Engineer: The target is a thioredoxin-like fold domain-containing protein from Pseudomonadota, possibly just one domain of it: MYAEKMNDKTMKLTLIGTGEPLLRLQKRLGCAATELGVTLQLDIEKDPGAVGLRYEQTPAVLAQGRCIVIGLPRTEEIVALLHALPETKAGAQE

The starting binder is a nanobody, numbered sequentially along its chain: QVQLQESGGGLVQPGGSLRLSCAASGRTSDDDDWSWFRQAPGKEREFVAVANFLFGLTFYADSVQGRFTVSRDDAKNTVYLQMNSLKPEDTAVYYCAISRDTGSSEPIRYWGQGTQVTVSS

Predicted complex (target, then binder):
């Protein structure tokens, strides 16, 4: 049961794109977050040009100003990418 | 397999409203993505809206944002597209689609046969 492994960590991510591809990415992110026991705080930017990306590089995910996902990786790949994120200023309150 | 049948199209005056229905037969999943597309004569098929009701997610094309709304019936086998403030440029054949994630990057997609919407005085 996943509930016993829940983590209080919150990750702030910016999603780049729109439409069905972004919706599918958002679903996979949700599944990955559940597996990791983290909470996602999501912002959506529909215009890839605003973050220096081309349309062909969407959907995409930025974390801490870095692009960590381009396209639509499998959920298990997303789990690994999120798990590998370094601790950030959120950890400053330790 | 799932089969999709659109209905509710017709002729309407500018400023009017229509509600399209997309009825699914066969096996659906709560995690299916429901989409609407449209195609005007001589133009490419364009995205209109997509919804996932399990996650409560929706996205709309900029051209219809604020005028069109996707919803689902309580039995979860019919999706609606409420179209308000219709304009002549909304004239098109409207297609419903379901996208089913298989865990890979390519979903399985099922298309309806389309329903004609004509907005004209």
């Amino acid at each position: 049961m996943y509930a016993e492994k829940m983590n209080d960590k919150t990750m702030k991510l910016t999603l780049i794109g729109t439409g069905e591809p972004l919706l599918r990415l958002q679903k996979r992110l949700g599944c990955a977050a559940t597996e990791l026991g983290v909470t996602l705080q999501l912002d959506i930017e529909k215009d890839p040009g605003a973050v220096g990306l081309r349309y062909e590089q969407t959907p995409a995910v930025l974390a801490q100003g870095r692009c960590i996902v381009i396209g639509l990786p499998r959920t298990e790949e997303i789990v690994a990418l999120l798990h590998a994120l370094p601790e950030t200023k959120a950890g400053a309150q330790e | 397999q799932v089969q999709l049948q659109e209905s509710g199209g017709g002729l309407v005056q500018p400023g009017g409203s229509l509600r399209l229905s997309c009825a699914a037969s066969g096996r659906t999943s709560d995690d299916d993505d429901w989409s609407w597309f449209r195609q005007a004569p001589g133009k490419e098929r364009e995205f209109v809206a997509v919804a996932n009701f399990l996650f409560g997610l929706t996205f709309y094309a900029d051209s219809v944002q604020g005028r069109f709304t996707v919803s689902r019936d309580d039995a979860k086998n019919t999706v609606y597209l409420q179209m308000n403030s219709l304009k002549p440029e909304d004239t098109a054949v409207y297609y419903c689609a379901i996208s089913r994630d298989t865990g890979s990057s390519e979903p399985i997609r099922y298309w309806g046969q389309g329903t004609q919407v004509t907005v004209s005085s």

Analyst: All structures and binding outcomes here are computed predictions, and none has been measured.

Engineer: The binder's Leu57, in CDR2, rests against target Leu23 and Gln26. Does p.Leu57Tyr improve predicted binding?

Analyst: No, it makes predicted binding far worse, so the starting design remains the parent. No reliable complex emerges. A large, polar-tipped ring probably fits poorly against this part of the target helix.

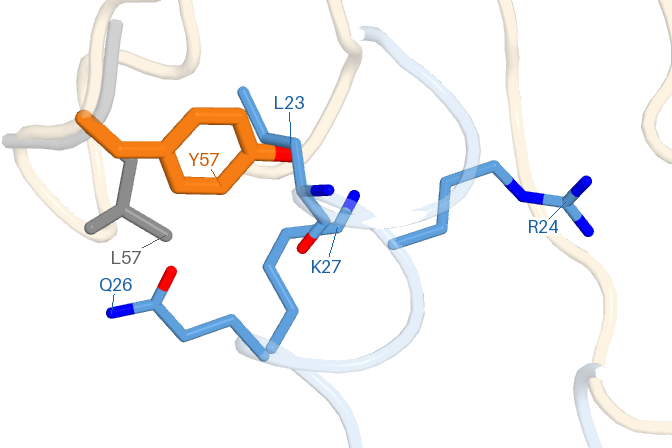
Position 57 with p.Leu57Tyr, overlaid on the parent's pose near target Leu23, Gln26 and Lys27; the old side chain is gray, the new orange and the target blue. Dashes in these pictures mark polar contacts in a single prediction; the description keeps to bonds found in a majority of the models.

Engineer: In the binder, Val50 touches target Gly19, Glu20 and Leu23, Phe55 touches target Lys27 and Cys31, and Gly103 hydrogen-bonds through its backbone to target Arg74. What is your verdict on p.Val50Tyr, p.Phe55Trp and p.Gly103Trp together?

Analyst: Unfavourable; predicted binding drops sharply, and the parent stays. The candidate finds no dependable placement. Crowding is plausible with three larger side chains, but none can be singled out.

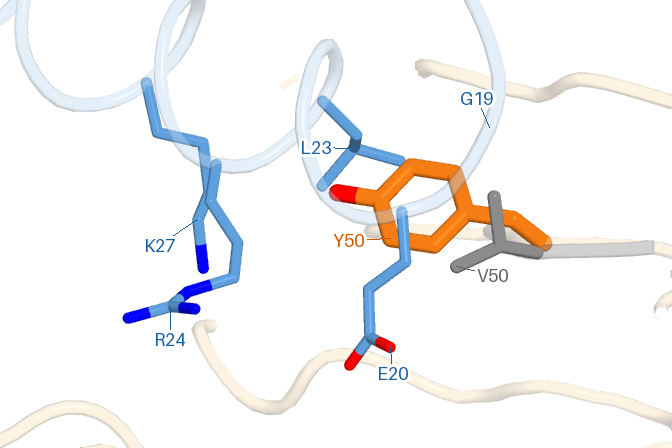
The p.Val50Tyr site, overlaid on the parent's pose beside target Gly19, Glu20 and Leu23.

Engineer: In CDR3, Ser104 makes a backbone hydrogen bond to target Arg28, and Pro107 lies against target Arg24. Should a candidate with p.Ser104Asp and p.Pro107Trp bind worse than the parent?

Analyst: No, it is predicted to bind better and becomes the parent. Asp104 forms a salt bridge with target Arg74, while Trp107 covers target Arg24 and reaches Leu72, although binder Ser105 loses its backbone bond to Arg24. An acid and a broad ring both plausibly suit this arginine-rich patch, so the credit is shared.

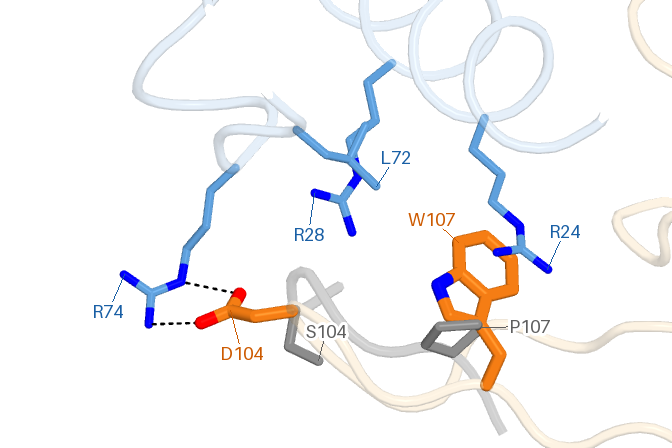
The p.Ser104Asp and p.Pro107Trp sites with target Arg24, Arg28, Leu72 and Arg74.

Engineer: The binder's Phe55 leans on target Lys27 and Cys31. True or false: with p.Phe55Ile, it no longer binds as well as the parent.

Analyst: True, it is predicted to bind less well, so Phe55 stays. Isoleucine retains target Lys27 but not Cys31, apparently lacking the ring's reach. Binder Leu57 also slips off target Leu23, and binder Asp104 loses its salt bridge.

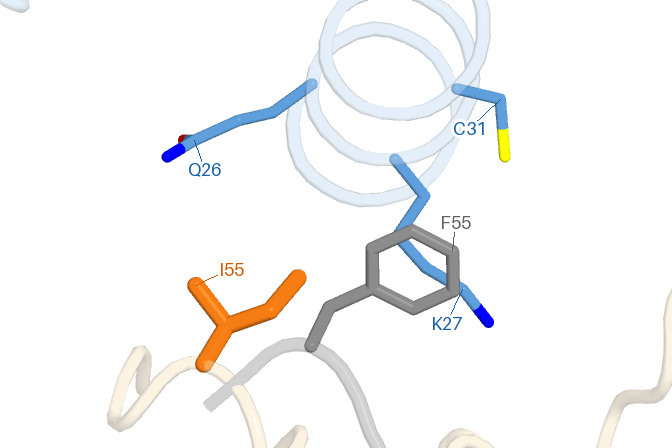
The p.Phe55Ile site with target Gln26, Lys27 and Cys31.

Engineer: Asp101 in CDR3 forms a salt bridge with target Arg28. Does p.Asp101Glu improve predicted binding?

Analyst: Yes, the prediction improves, and this candidate is the new parent. Glu101 makes the same salt bridge. Its extra methylene may let the charges meet more comfortably, though the contacts alone don't explain the gain.

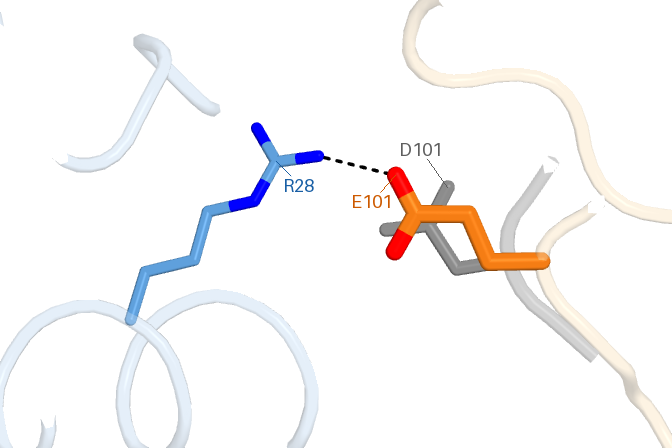
The p.Asp101Glu site with target Arg28.

Engineer: The binder's Asp31, in CDR1, pairs its charge with target Lys27. How would you judge p.Asp31Ser?

Analyst: Unfavourable; computed binding falls a long way, and Asp31 is kept. Serine only grazes the lysine, and a new salt bridge from binder Glu101 to target Arg24 doesn't compensate. Lost charge or shorter reach could be responsible; this candidate can't separate them.

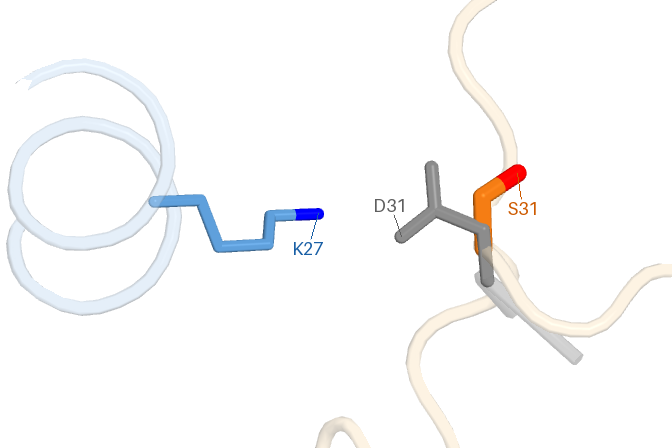
The p.Asp31Ser site with target Lys27.

Engineer: Binder Asp33 in CDR1 also makes a salt bridge to target Lys27, while binder Ser35 and Ala51 just brush target Glu20 and Leu23, respectively. Would p.Asp33Phe, p.Ser35Leu and p.Ala51Ser together bind worse than the parent?

Analyst: Yes, far worse in the prediction, so none is kept. Phe33 meets target Leu23, Arg24 and Lys27, Leu35 presses on target Glu20, and Ser51 remains marginal. But the salt bridge is gone, and binder Val50 and Asn52 lose contacts with the helix. The added bulk may disturb the existing fit, though no single mutation can be blamed.

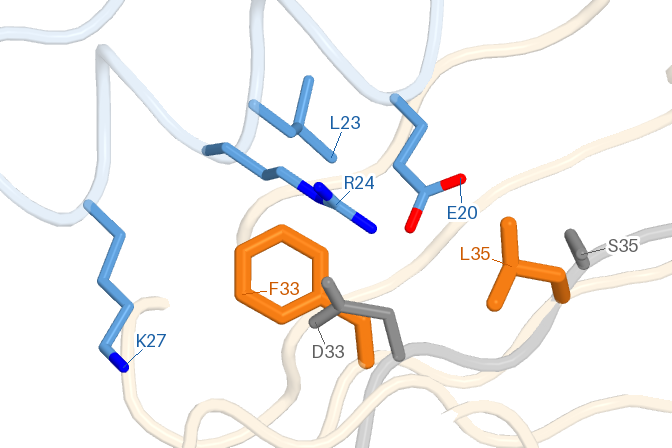
The p.Asp33Phe and p.Ser35Leu sites with target Glu20, Leu23, Arg24 and Lys27.

Engineer: Binder Asp31 pairs with target Lys27, binder Val50 sits on target Gly19, Glu20 and Leu23, and binder Leu57 on target Leu23 and Gln26. True or false: p.Asp31Lys, p.Val50Ile and p.Leu57Phe together weaken binding.

Analyst: True, predicted binding is much weaker, and the parent stands. No credible binding arrangement appears. Lysine facing lysine could repel, and the larger hydrophobic residues could crowd the helix, but these effects aren't separable.

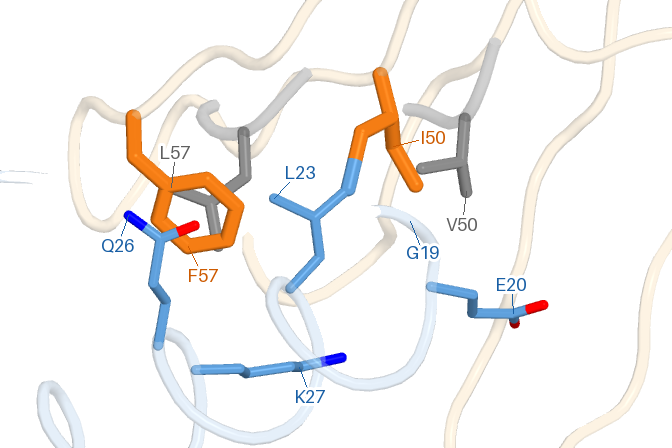
The p.Leu57Phe and p.Val50Ile sites with target Gly19, Glu20, Leu23, Gln26 and Lys27.

Engineer: Binder Leu57 still contacts target Leu23 and Gln26. Does p.Leu57Ile improve predicted binding?

Analyst: Yes, it is modelled to bind better and takes over as parent. Ile57 holds both contacts and adds target Lys27. Since both candidates with a ring here fare badly, the site seems to prefer a compact aliphatic residue, with isoleucine's branching fitting especially well.

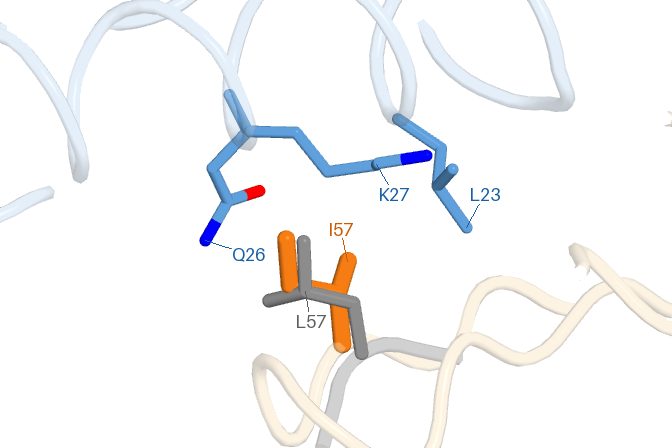
The p.Leu57Ile site with target Leu23, Gln26 and Lys27.

Engineer: Glu106 in CDR3 has no lasting contact with the target. What verdict would you give p.Glu106Asp?

Analyst: Unfavourable; predicted binding goes down, so Glu106 remains. Aspartate doesn't engage the target either, yet binder Asp31 loses a backbone hydrogen bond to target Lys27, and binder Asp33 leaves target Leu23. An indirect effect on loop shape is possible, but the cause is unclear.

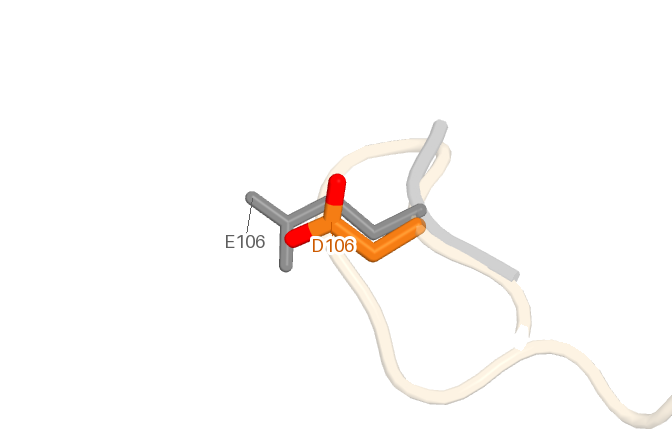
The p.Glu106Asp site, with no target residue close enough to draw.

Engineer: Binder Ser35, in CDR1, only skims target Glu20. Should p.Ser35Asn bind worse than the parent?

Analyst: Yes, it is expected to bind far worse and is dropped. Asn35 has no stable target contact, and the binder shifts, breaking the hydrogen bond from its Ser99 to target Arg24 and the salt bridge from its Asp104 to target Arg74. Together with the leucine candidate, this suggests room for only a small residue.

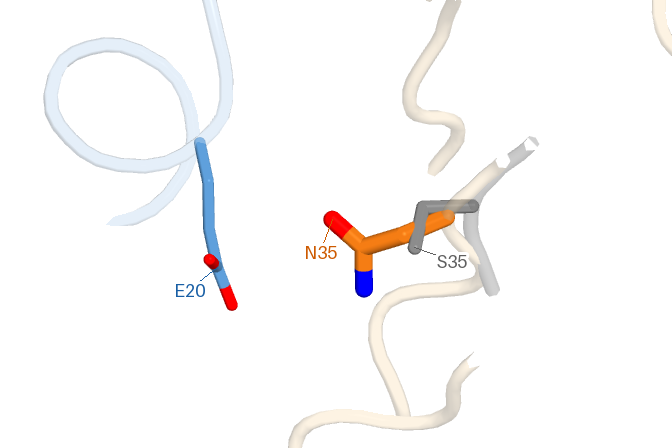
The p.Ser35Asn site with target Glu20.

Engineer: Binder Asp33 touches target Leu23 and forms a salt bridge with target Lys27. True or false: with p.Asp33Ser, binding falls below the parent's.

Analyst: True, and the predicted loss is large, so Asp33 stays. The complex can't be modelled with confidence. Both serine and the earlier phenylalanine remove the carboxylate, which suggests that this charge pair helps anchor the binder.

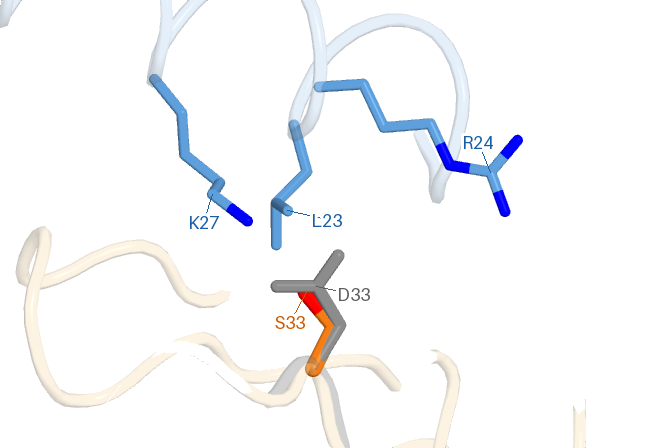
The p.Asp33Ser site, overlaid on the parent's pose near target Leu23, Arg24 and Lys27.

Engineer: Binder Phe55 covers target Lys27 and Cys31, and binder Trp107 covers target Arg24 and Leu72. Do p.Phe55Glu and p.Trp107Lys together improve predicted binding?

Analyst: No, they make it far worse in the prediction, and the parent is unchanged. There is no trustworthy pose. Losing two aromatic surfaces probably costs packing, and lysine would bring positive charge toward target Arg24, but the individual effects are unknown.

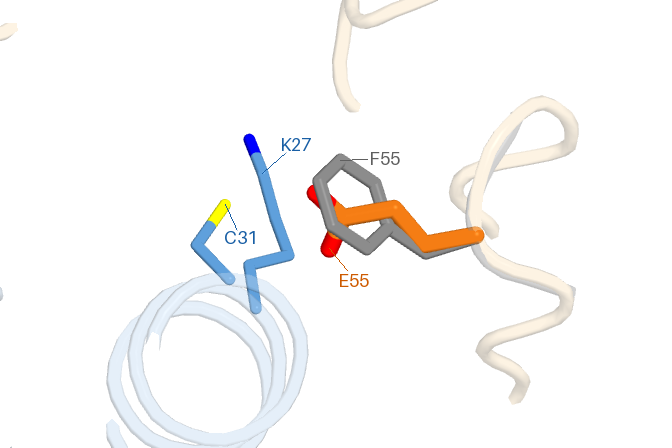
The p.Phe55Glu site, overlaid on the parent's pose near target Lys27 and Cys31.

Engineer: Binder Val50 nestles against target Gly19, Glu20 and Leu23. What is your verdict on p.Val50Phe combined with p.Trp107Gln, which replaces the ring on target Arg24 and Leu72?

Analyst: Unfavourable; computed binding drops steeply, and neither is carried forward. No convincing complex forms. Every candidate enlarging position 50 has fared badly, hinting at a tight space, but each carries other mutations, and here the lost tryptophan could matter as much.

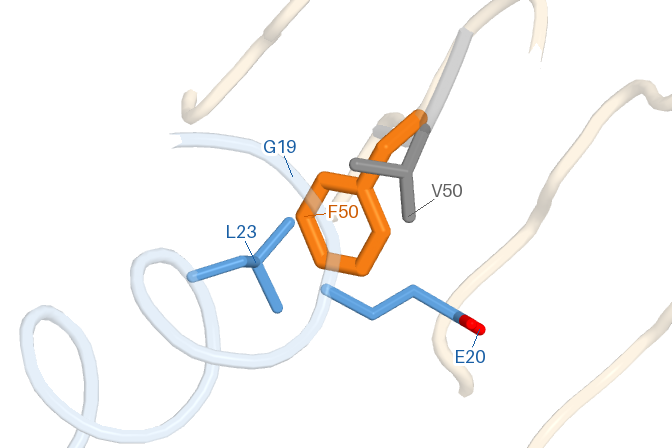
The p.Val50Phe site, overlaid on the parent's pose beside target Gly19, Glu20 and Leu23.

Engineer: Phe59 in CDR2 fits against target Gly19, Leu22, Leu23 and Ile44. Would p.Phe59Thr bind worse than the parent?

Analyst: Yes, it is predicted to be worse, so Phe59 stays. Threonine makes only glancing contact with target Gly19, Leu22 and Gln26. Binder Val50 also loses target Gly19, and binder Asp31 its backbone bond. A small polar residue probably leaves this hydrophobic patch underfilled.

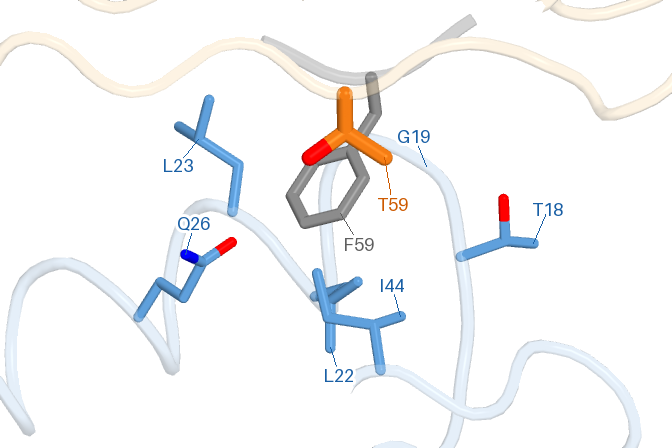
The p.Phe59Thr site with target Gly19, Leu22, Leu23, Gln26 and Ile44.

Engineer: True or false: with p.Phe59Met replacing that same ring, the binder no longer binds as well as the parent.

Analyst: True, it is expected to bind less well, and the parent holds. Methionine contacts target Leu22, Leu23 and Gln26 but misses Gly19 and Ile44, and binder Asp31 again loses its backbone bond. Hydrophobicity alone seems insufficient; the flat ring likely spans the patch better.

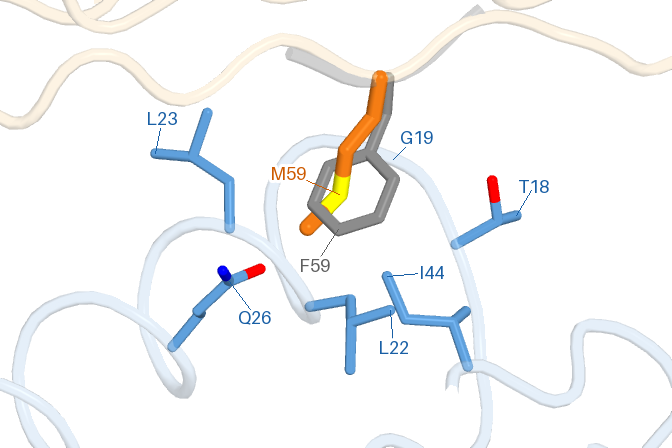
The p.Phe59Met site with target Gly19, Leu22, Leu23, Gln26 and Ile44.

Engineer: Binder Asp31 holds target Lys27 by both a salt bridge and a backbone hydrogen bond. Does p.Asp31Gln improve predicted binding?

Analyst: No, the prediction is roughly neutral, and the parent keeps Asp31. Glutamine gives up the salt bridge but preserves the backbone bond. Charge therefore seems dispensable here, and serine's poor showing may instead reflect losing nearly all contact with the lysine.

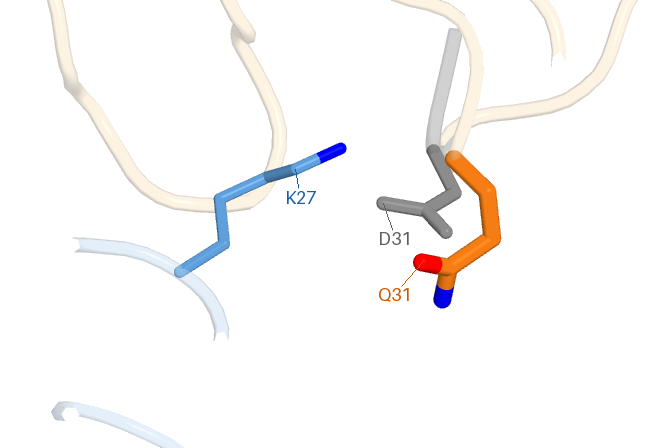
The p.Asp31Gln site with target Lys27.

Engineer: Ser29 in CDR1, and Gly103 and Ile108 in CDR3, have no persistent target contacts in this parent. How would you judge p.Ser29Phe, p.Gly103Asp and p.Ile108Asp together?

Analyst: Favourable; predicted binding goes up, making this the parent. None of the new residues contacts the target steadily. Elsewhere, the binder's framework Phe37 gains contact with target Glu20, and binder Asp31 loses its salt bridge. Extra negative charge might suit the basic target surface, or the loops might settle differently, but the contacts don't establish a cause or credit any one mutation.

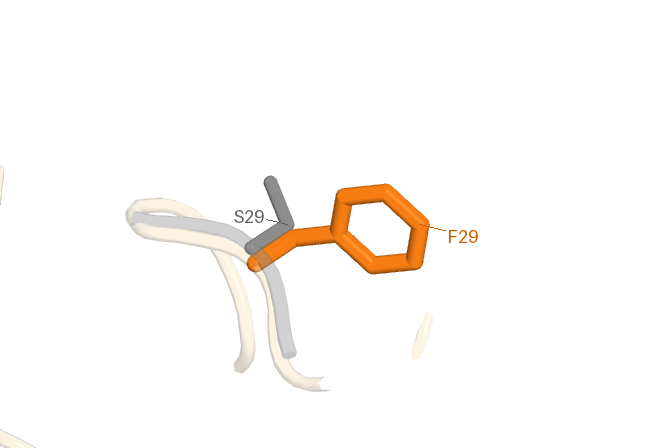
The p.Ser29Phe site, with no target residue close enough to draw.

Engineer: Which design comes out best overall?

Analyst: That last candidate, which has a confidently modelled interface and is predicted to bind far better than the start. It carries p.Ser29Phe, p.Leu57Ile, p.Asp101Glu, p.Gly103Asp, p.Ser104Asp, p.Pro107Trp and p.Ile108Asp: QVQLQESGGGLVQPGGSLRLSCAASGRTFDDDDWSWFRQAPGKEREFVAVANFLFGITFYADSVQGRFTVSRDDAKNTVYLQMNSLKPEDTAVYYCAISRETDDSEWDRYWGQGTQVTVSS

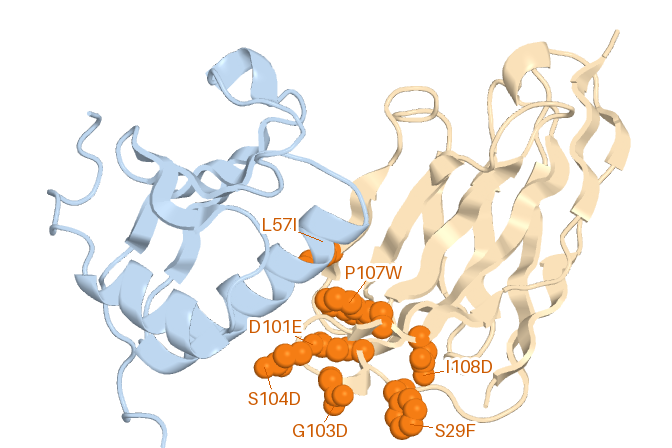
The whole final complex, with the target pale blue, the binder pale orange and side chains that differ from the start as orange spheres.

Engineer: What does this target want from a binder?

Analyst: The predictions favor close hydrophobic packing along the target helix around Leu23, flanked by charge pairs. On the binder, that means compact Val50 and Ile57, with phenylalanine at 55 to reach target Cys31 and at 59 to span target Gly19, Leu22, Leu23 and Ile44. Binder Trp107 covers target Arg24 and Leu72, although its contribution is never isolated.

They also favor acids facing the target's basic residues: binder Asp33 for Lys27, Glu101 for Arg28, Asp104 for Arg74 and framework Asp62 for Lys46. Binder Arg109 supplies the reverse pairing with target Glu20. Binder position 31 accepts aspartate or glutamine, both of which keep the backbone bond to target Lys27.

The predictions argue against rings at binder position 57, larger residues at 35 and probably 50, serine at 31 or 33, and giving up the rings at 55 or 59. Even residues away from the target need care, since shortening binder Glu106 lowers predicted binding.